A phenylalanine sits in a loop of UPF0225 protein ETA_15740 from Erwinia tasmaniensis, offering its ring to a 92-residue minibinder that also reaches the target's strands and helices.

Target sequence: MSENCPCGSELQYSVCCGPYLRGGAYPDTPEALMRSRYCAYAQQNLPYLIASWHPSCNAQNFAASLEESFSNTRWHGLRVISTEVLSDQDTGYVTFFARFSENKQQSFLHERSRFLREEQRWYYIDGTFPPTGRNDRCPCGSGKKYKKCCGQH

Starting binder: MKVKEMLALLPPDLREAIEEVVRIGVERVGRSEKYIYLIKTKDGRYYYVEYRNDRADVFRLPASYALAILYFAGFELLPADSGADYAYVSSR

In silico complex, binder last:
Amino acid sequence: MSENCPCGSELQYSVCCGPYLRGGAYPDTPEALMRSRYCAYAQQNLPYLIASWHPSCNAQNFAASLEESFSNTRWHGLRVISTEVLSDQDTGYVTFFARFSENKQQSFLHERSRFLREEQRWYYIDGTFPPTGRNDRCPCGSGKKYKKCCGQH
Amino acid sequence: MKVKEMLALLPPDLREAIEEVVRIGVERVGRSEKYIYLIKTKDGRYYYVEYRNDRADVFRLPASYALAILYFAGFELLPADSGADYAYVSSR
Repeated sequence: MSENCPCGSELQYSVCCGPYLRGGAYPDTPEALMRSRYCAYAQQNLPYLIASWHPSCNAQNFAASLEESFSNTRWHGLRVISTEVLSDQDTGYVTFFARFSENKQQSFLHERSRFLREEQRWYYIDGTFPPTGRNDRCPCGSGKKYKKCCGQH
Repeated sequence: MKVKEMLALLPPDLREAIEEVVRIGVERVGRSEKYIYLIKTKDGRYYYVEYRNDRADVFRLPASYALAILYFAGFELLPADSGADYAYVSSR
């Protein structure tokens, strides 16, 4: 059985993020880029992460530190919550929830990531962390209130 | 001393575990200011903290995210008991 993509799209890896991580194709949308970067983190694929960061970030300059950080981190799932492309067609946002563990401690990342398109190619820039109210639906997608789900962490 | 105010609002077990802290930003939100901190614990965990209106919102980060934020902002962490809100490492 072909392996489902770790990014949670329910597609096989080979037709989802695989072509991007192997090279030869670029994601057409901020969401596709974000999903591929999630897979790159899960696979500790430093070259892909550096190449998909916007050039102004000069991510190569901290590549060694980034690589060292991989050894204690494991990723356990991704849910894309929403996507947005601004009217200029060159700025996009993806809000997502991802589970990870670090030093055997479970946690999650809830981020609104910003992407820019330059020369027909999407790049990751940075992100912010949306607050979740105690009585809001949990961003993990369980349908439970945050305080009764991930807000207990 | 905004850092001391922020630290006092953290869960006690986190507050006791803090090794280093840095203020990485200040933003105006309406008529108030939001202070943004990065925290490292003694066992190597990283947290992003937003302090505004006597509330601290705490977000655990993977180490890779925290290190990238520190690098791009040009900051280094300070001991939590230093009393300083801000340390600047170098321009990048």

All structures here are modeled, and every verdict on binding is predicted from them rather than measured. Each round makes substitutions in the binder and is compared with the parent sequence, the best design up to that point.

Q: Binder Arg45, on strand 3, hydrogen-bonds to target Gln105, while Phe72, on helix 3, rests against target Trp53, Cys57 and Phe62. How does Arg45Leu/Phe72Arg fare?

A: The pair is favored by the calculation and joins the parent sequence. Leu45 lies against target Asn103. Arg72 loses Trp53, keeps its other partners and hydrogen-bonds to the backbone of target Ile125. Arginine may suit this spot by combining a greasy stem with a polar tip, but neither substitution is tested alone.

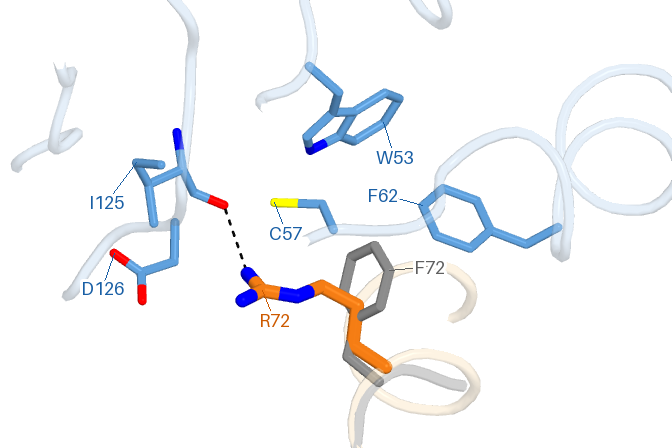
Phe72Arg, with the old side chain gray, the new one orange, and target residues including Cys57, Phe62 and Ile125 blue. Each close-up shows one of several predicted models, with close polar atoms joined by dashes; a bond that most other predictions lack is treated as absent in the text.

Q: Binder Ala63, on helix 3, makes a backbone hydrogen bond to target Glu102. What does Ala63Ser do?

A: The calculation is indifferent, and the parent sequence stands. Serine keeps that bond and adds one from its hydroxyl to Glu102, perhaps merely replacing bonds to water.

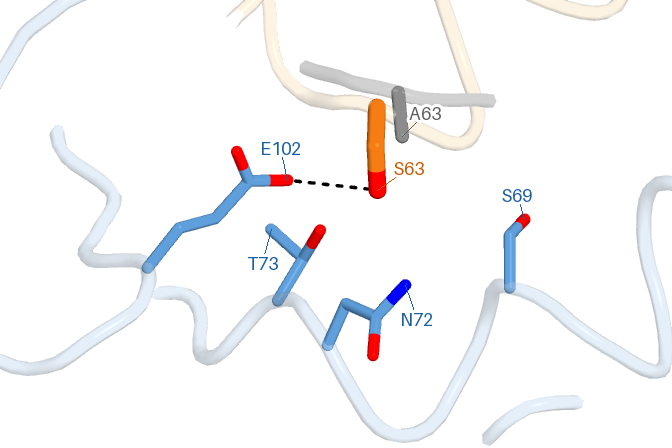
Ala63Ser beside target Ser69, Asn72, Thr73 and Glu102.

Q: Binder Val3, on helix 1, has no lasting contact with the target, and Ala63 has its backbone bond to target Glu102. What about Val3Leu/Ala63Ser?

A: It is neither favored nor disfavored, and is not kept. Leu3 also finds no steady partner, which probably explains its lack of effect, and Ser63 repeats its hydroxyl bond.

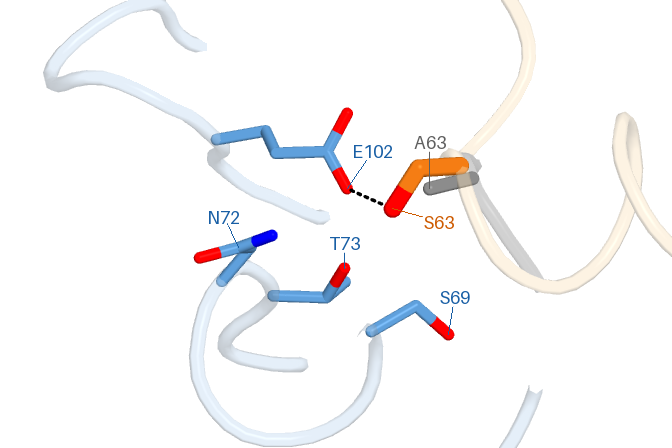
Ala63Ser with target Glu102 and nearby Ser69, Asn72 and Thr73.

Q: Binder Tyr48, on strand 3, touches target Phe129. On helix 3, Tyr65 lies against target Tyr41, Leu109 and Glu111, hydrogen-bonding to the last, and Tyr71 meets target Phe62 and bonds to Ser65. What follows from Tyr48Ile/Tyr65Arg/Tyr71Ala?

A: The calculation disfavors it. Ile48 and Ala71 still reach target Phe129 and Phe62, respectively, but the Ser65 bond goes. Arg65 trades the ring's packing for a salt bridge with target Glu111 and a hydrogen bond to Tyr124. The new polar contacts apparently cannot repay the combined loss of aromatic surface.

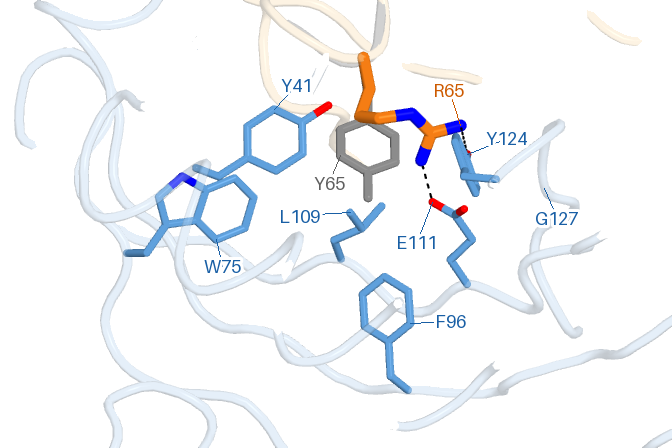
Tyr65Arg among target Tyr41, Leu109, Glu111 and Tyr124.

Q: Binder Leu67, on helix 3, leans on target Ser65. How does Leu67Ile compare?

A: Isoleucine is favored by the calculation and carried forward. It touches the same serine, so the contacts do not explain the gain. Branching nearer the backbone may fit the target helix more snugly.

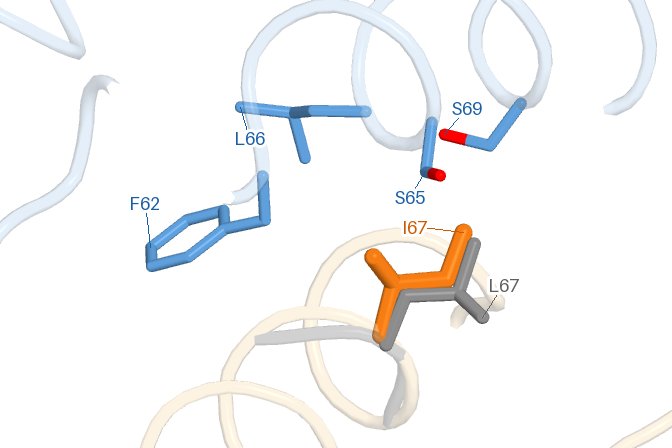
Leu67Ile facing target Phe62, Ser65, Leu66 and Ser69.

Q: With Ile67 in place, binder Ala63 retains its backbone bond to target Glu102. What does Ala63Ser do here?

A: The calculation has no real preference, so alanine stays. The hydroxyl bond to Glu102 returns, while binder Tyr71 loses its bond to target Ser65, possibly offsetting any benefit.

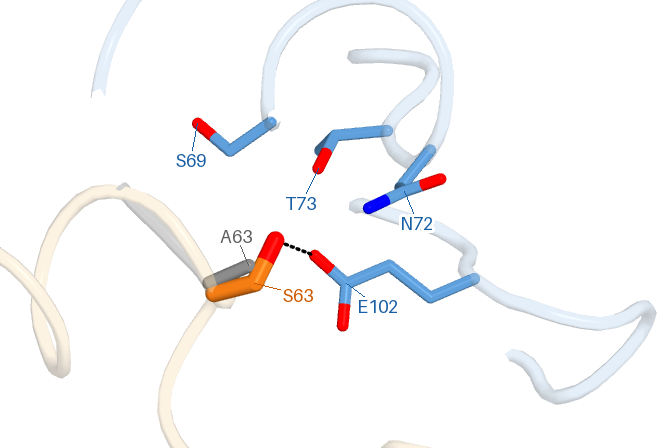
Ala63Ser near target Ser69, Thr73 and Glu102.

Q: Binder Leu45 now touches target Glu102, loop residue Leu61 touches target Phe129, and Tyr71 lies against target Phe62 and Ser65, hydrogen-bonding to the serine. Where does Leu45Lys/Leu61Val/Tyr71His land?

A: This set is disfavored by the calculation. Lys45 bonds to target Gln105, Val61 keeps Phe129, and His71 keeps only Phe62. Binder Tyr65 also shifts toward target Phe129, losing its Leu109 contact and Glu111 bond. Smaller side chains at 61 and 71 may loosen the interface, though the effects cannot be separated.

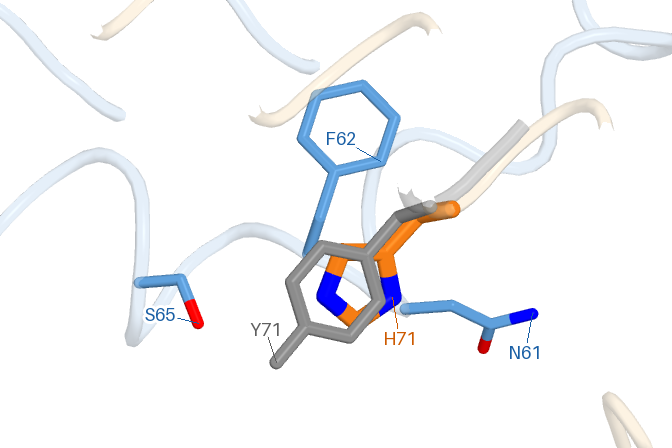
Tyr71His next to target Asn61, Phe62 and Ser65.

Q: Binder Tyr37, on strand 2, lacks a regular target partner, while Arg72 touches target Cys57 and bonds to the Ile125 backbone. What comes of Tyr37Leu/Arg72Gln?

A: The round is about even, leaving the parent sequence unchanged. Leu37 stays out of contact, and Gln72 rests on target Phe62 without the backbone bond. That bond therefore looks dispensable, at least in this pairing.

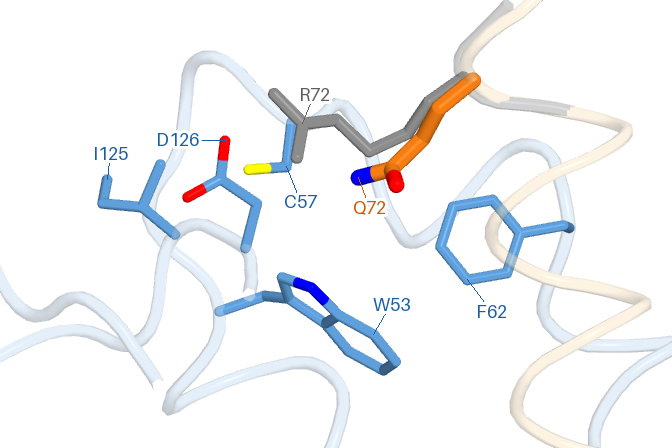
Arg72Gln amid target Cys57, Phe62 and Ile125.

Q: Binder Leu61 sits against target Phe129. What is the effect of Leu61Ile alone?

A: The calculation favors neither isomer, and leucine remains. Ile61 meets the same ring, suggesting that either shape supplies enough nonpolar surface.

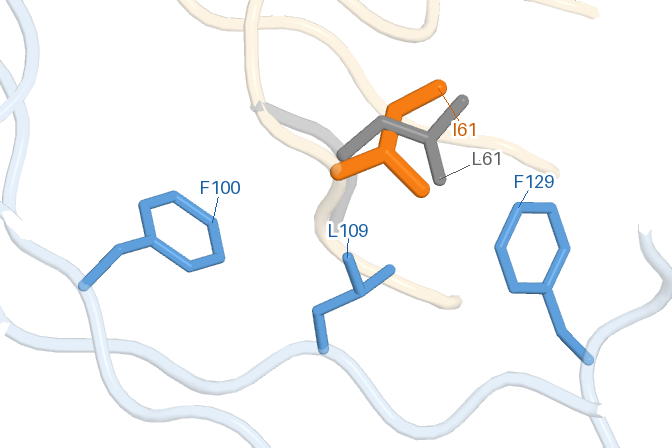
Leu61Ile with target Phe100, Leu109 and Phe129.

Q: Binder Tyr48 and Phe59, the latter on strand 4, both contact target Phe129, and Ser64, on helix 3, contacts target Tyr41. How is Tyr48Arg/Phe59Tyr/Ser64Pro judged?

A: It is probably disfavored by the calculation, and is set aside. Arg48 keeps Phe129, but Tyr59 leaves it and only grazes target Tyr146. Pro64 adds target Phe70 and Thr73, while binder Tyr65 loses target Glu111. The losses may outweigh what proline adds.

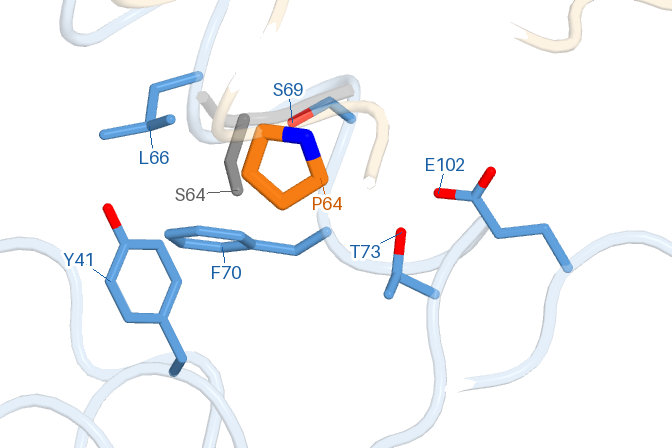
Ser64Pro near target Tyr41, Phe70 and Thr73.

Q: Binder Asp43, in a loop, and Ala63 make backbone hydrogen bonds to target Asn103 and Glu102, respectively, and Ile67 touches target Ser65. What happens with Asp43Gly/Ala63Asn/Ile67Tyr?

A: The calculation disfavors the combination. Gly43 loses the bond and just brushes Asn103. Asn63 keeps its backbone bond and lies against Glu102, and Tyr67 extends to target Ser69. Glycine may slacken the loop, or tyrosine may be too bulky beside the target helix.

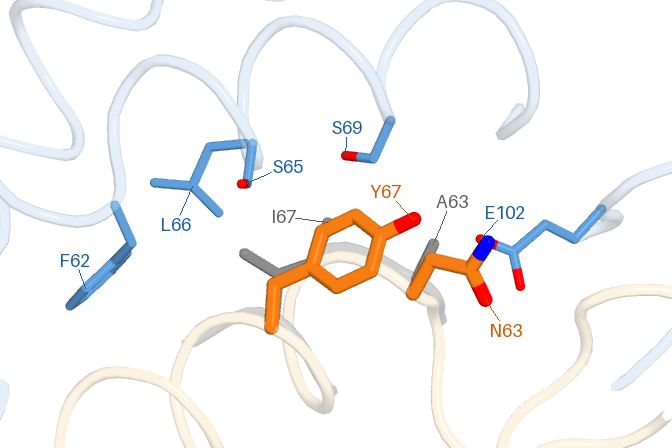
Ile67Tyr and Ala63Asn with target Ser65, Ser69 and Glu102.

Q: Binder Leu61 contacts target Phe129, which Ile69, on helix 3, hardly reaches, and Ala63 has its backbone bond to target Glu102. How does Leu61Ile/Ala63Ser/Ile69Met do?

A: Slightly favored by the calculation, it becomes the parent sequence. Ile61 keeps Phe129, Ser63 adds its hydroxyl bond to Glu102, and the longer, flexible Met69 settles against Phe129. Since the first two substitutions are neutral singly, methionine is a plausible contributor, but the gain could need the combination.

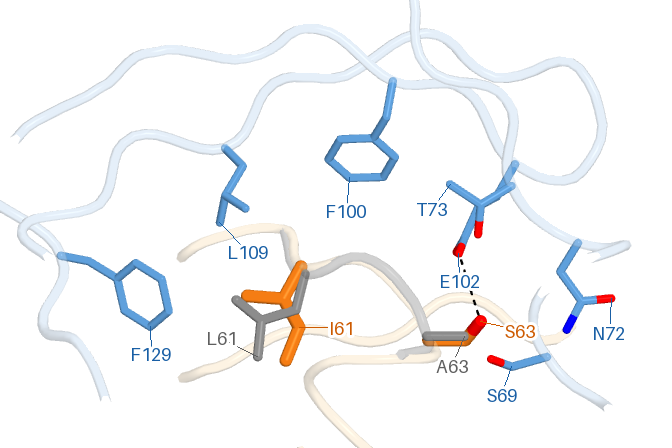
Ala63Ser and Leu61Ile with target Phe100, Glu102, Leu109 and Phe129.

Q: Binder Phe59 rests on target Phe129, while Ser64 now only skims target Tyr41, Leu66 and Ser69. What does Phe59Ser/Ser64Ala bring?

A: The calculation rates it about level, and it is not adopted. Ser59 still touches Phe129, and Ala64 skims the same neighbors. Binder Tyr65 gains contact with target Tyr41 and Phe129, which may make up for the missing ring.

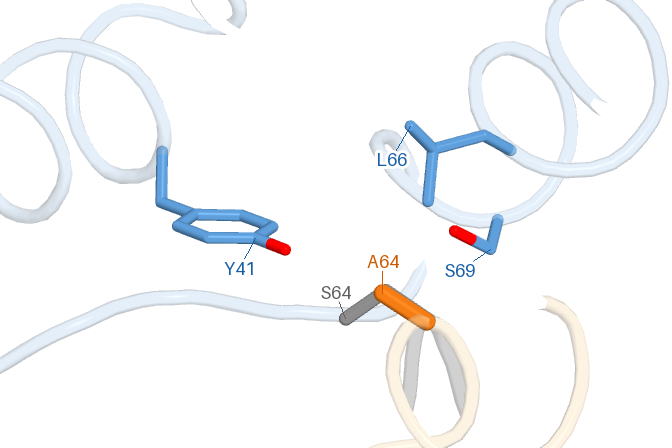
Ser64Ala beside target Tyr41, Leu66 and Ser69.

Q: Along binder helix 3, Ser64 has those same light contacts, Ala68 nestles against target Trp53 and Phe62, and Arg72 meets target Cys57 and the Ile125 backbone. What is the verdict on Ser64Thr/Ala68Met/Arg72Trp?

A: These substitutions are disfavored by the calculation. Thr64 contacts target Leu66, Ser69 and Phe70, and Met68 keeps alanine's partners. Trp72 swaps the Ile125 bond for one to the target Cys57 backbone and also touches Phe62 and Asp126. The contacts show no clear cause, though larger side chains at 68 and 72 may crowd the helix.

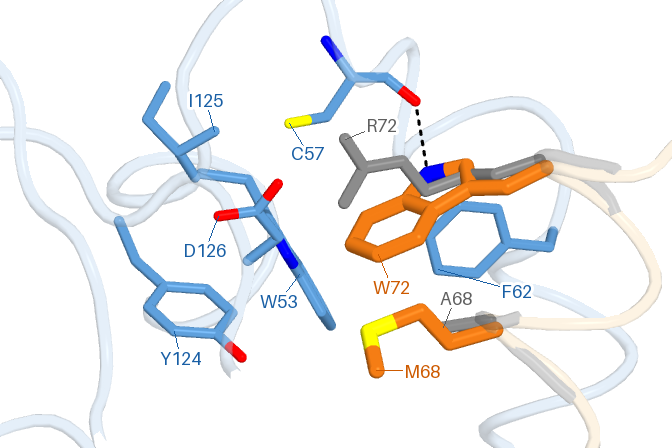
Arg72Trp and Ala68Met against target Trp53, Cys57, Phe62 and Asp126.

The best design of the series carries Arg45Leu/Leu61Ile/Ala63Ser/Leu67Ile/Ile69Met/Phe72Arg, and the calculation favors it over the start by a wide margin.

Final binder: MKVKEMLALLPPDLREAIEEVVRIGVERVGRSEKYIYLIKTKDGLYYYVEYRNDRADVFRIPSSYAIAMLYRAGFELLPADSGADYAYVSSR

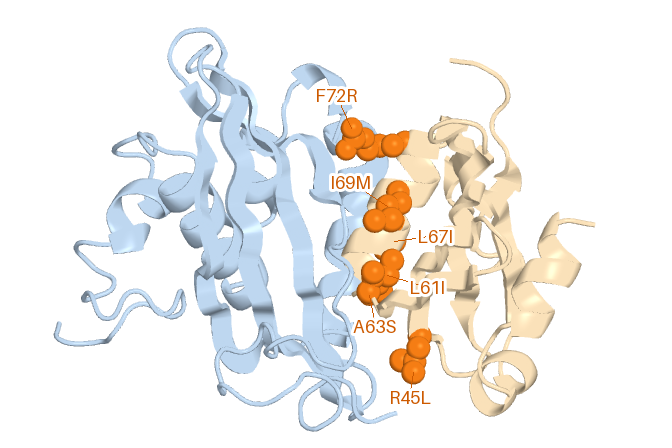
The final complex, with the target pale blue, the binder pale orange and side chains that differ from the start as orange spheres.

The predictions favor a binder that surrounds target Phe129 with largely nonpolar side chains: Tyr48, leucine or isoleucine at 61, Met69 and Phe59, although the last ring appears replaceable. Against the target's strands, the best design keeps Pro62 on Trp75, Phe100 and Leu109, and Tyr65 on Leu109 and Glu111. It holds target Glu102 through an Arg60 salt bridge and a backbone bond from alanine or serine at 63, and meets target Asn103 with Leu45 and a backbone bond from Asp43.

Around target Phe62, the preferred binder residues are isoleucine at 67, the only substitution favored on its own, a small alanine at 68, tyrosine at 71, and a long polar side chain such as arginine or glutamine at 72. The cautions all come from combined substitutions: the predictions argue against replacing the tyrosines at 48, 65 and 71, putting glycine at 43, or adding bulk at 67, 68 and 72. An extra hydrogen bond or salt bridge does not by itself ensure stronger predicted binding.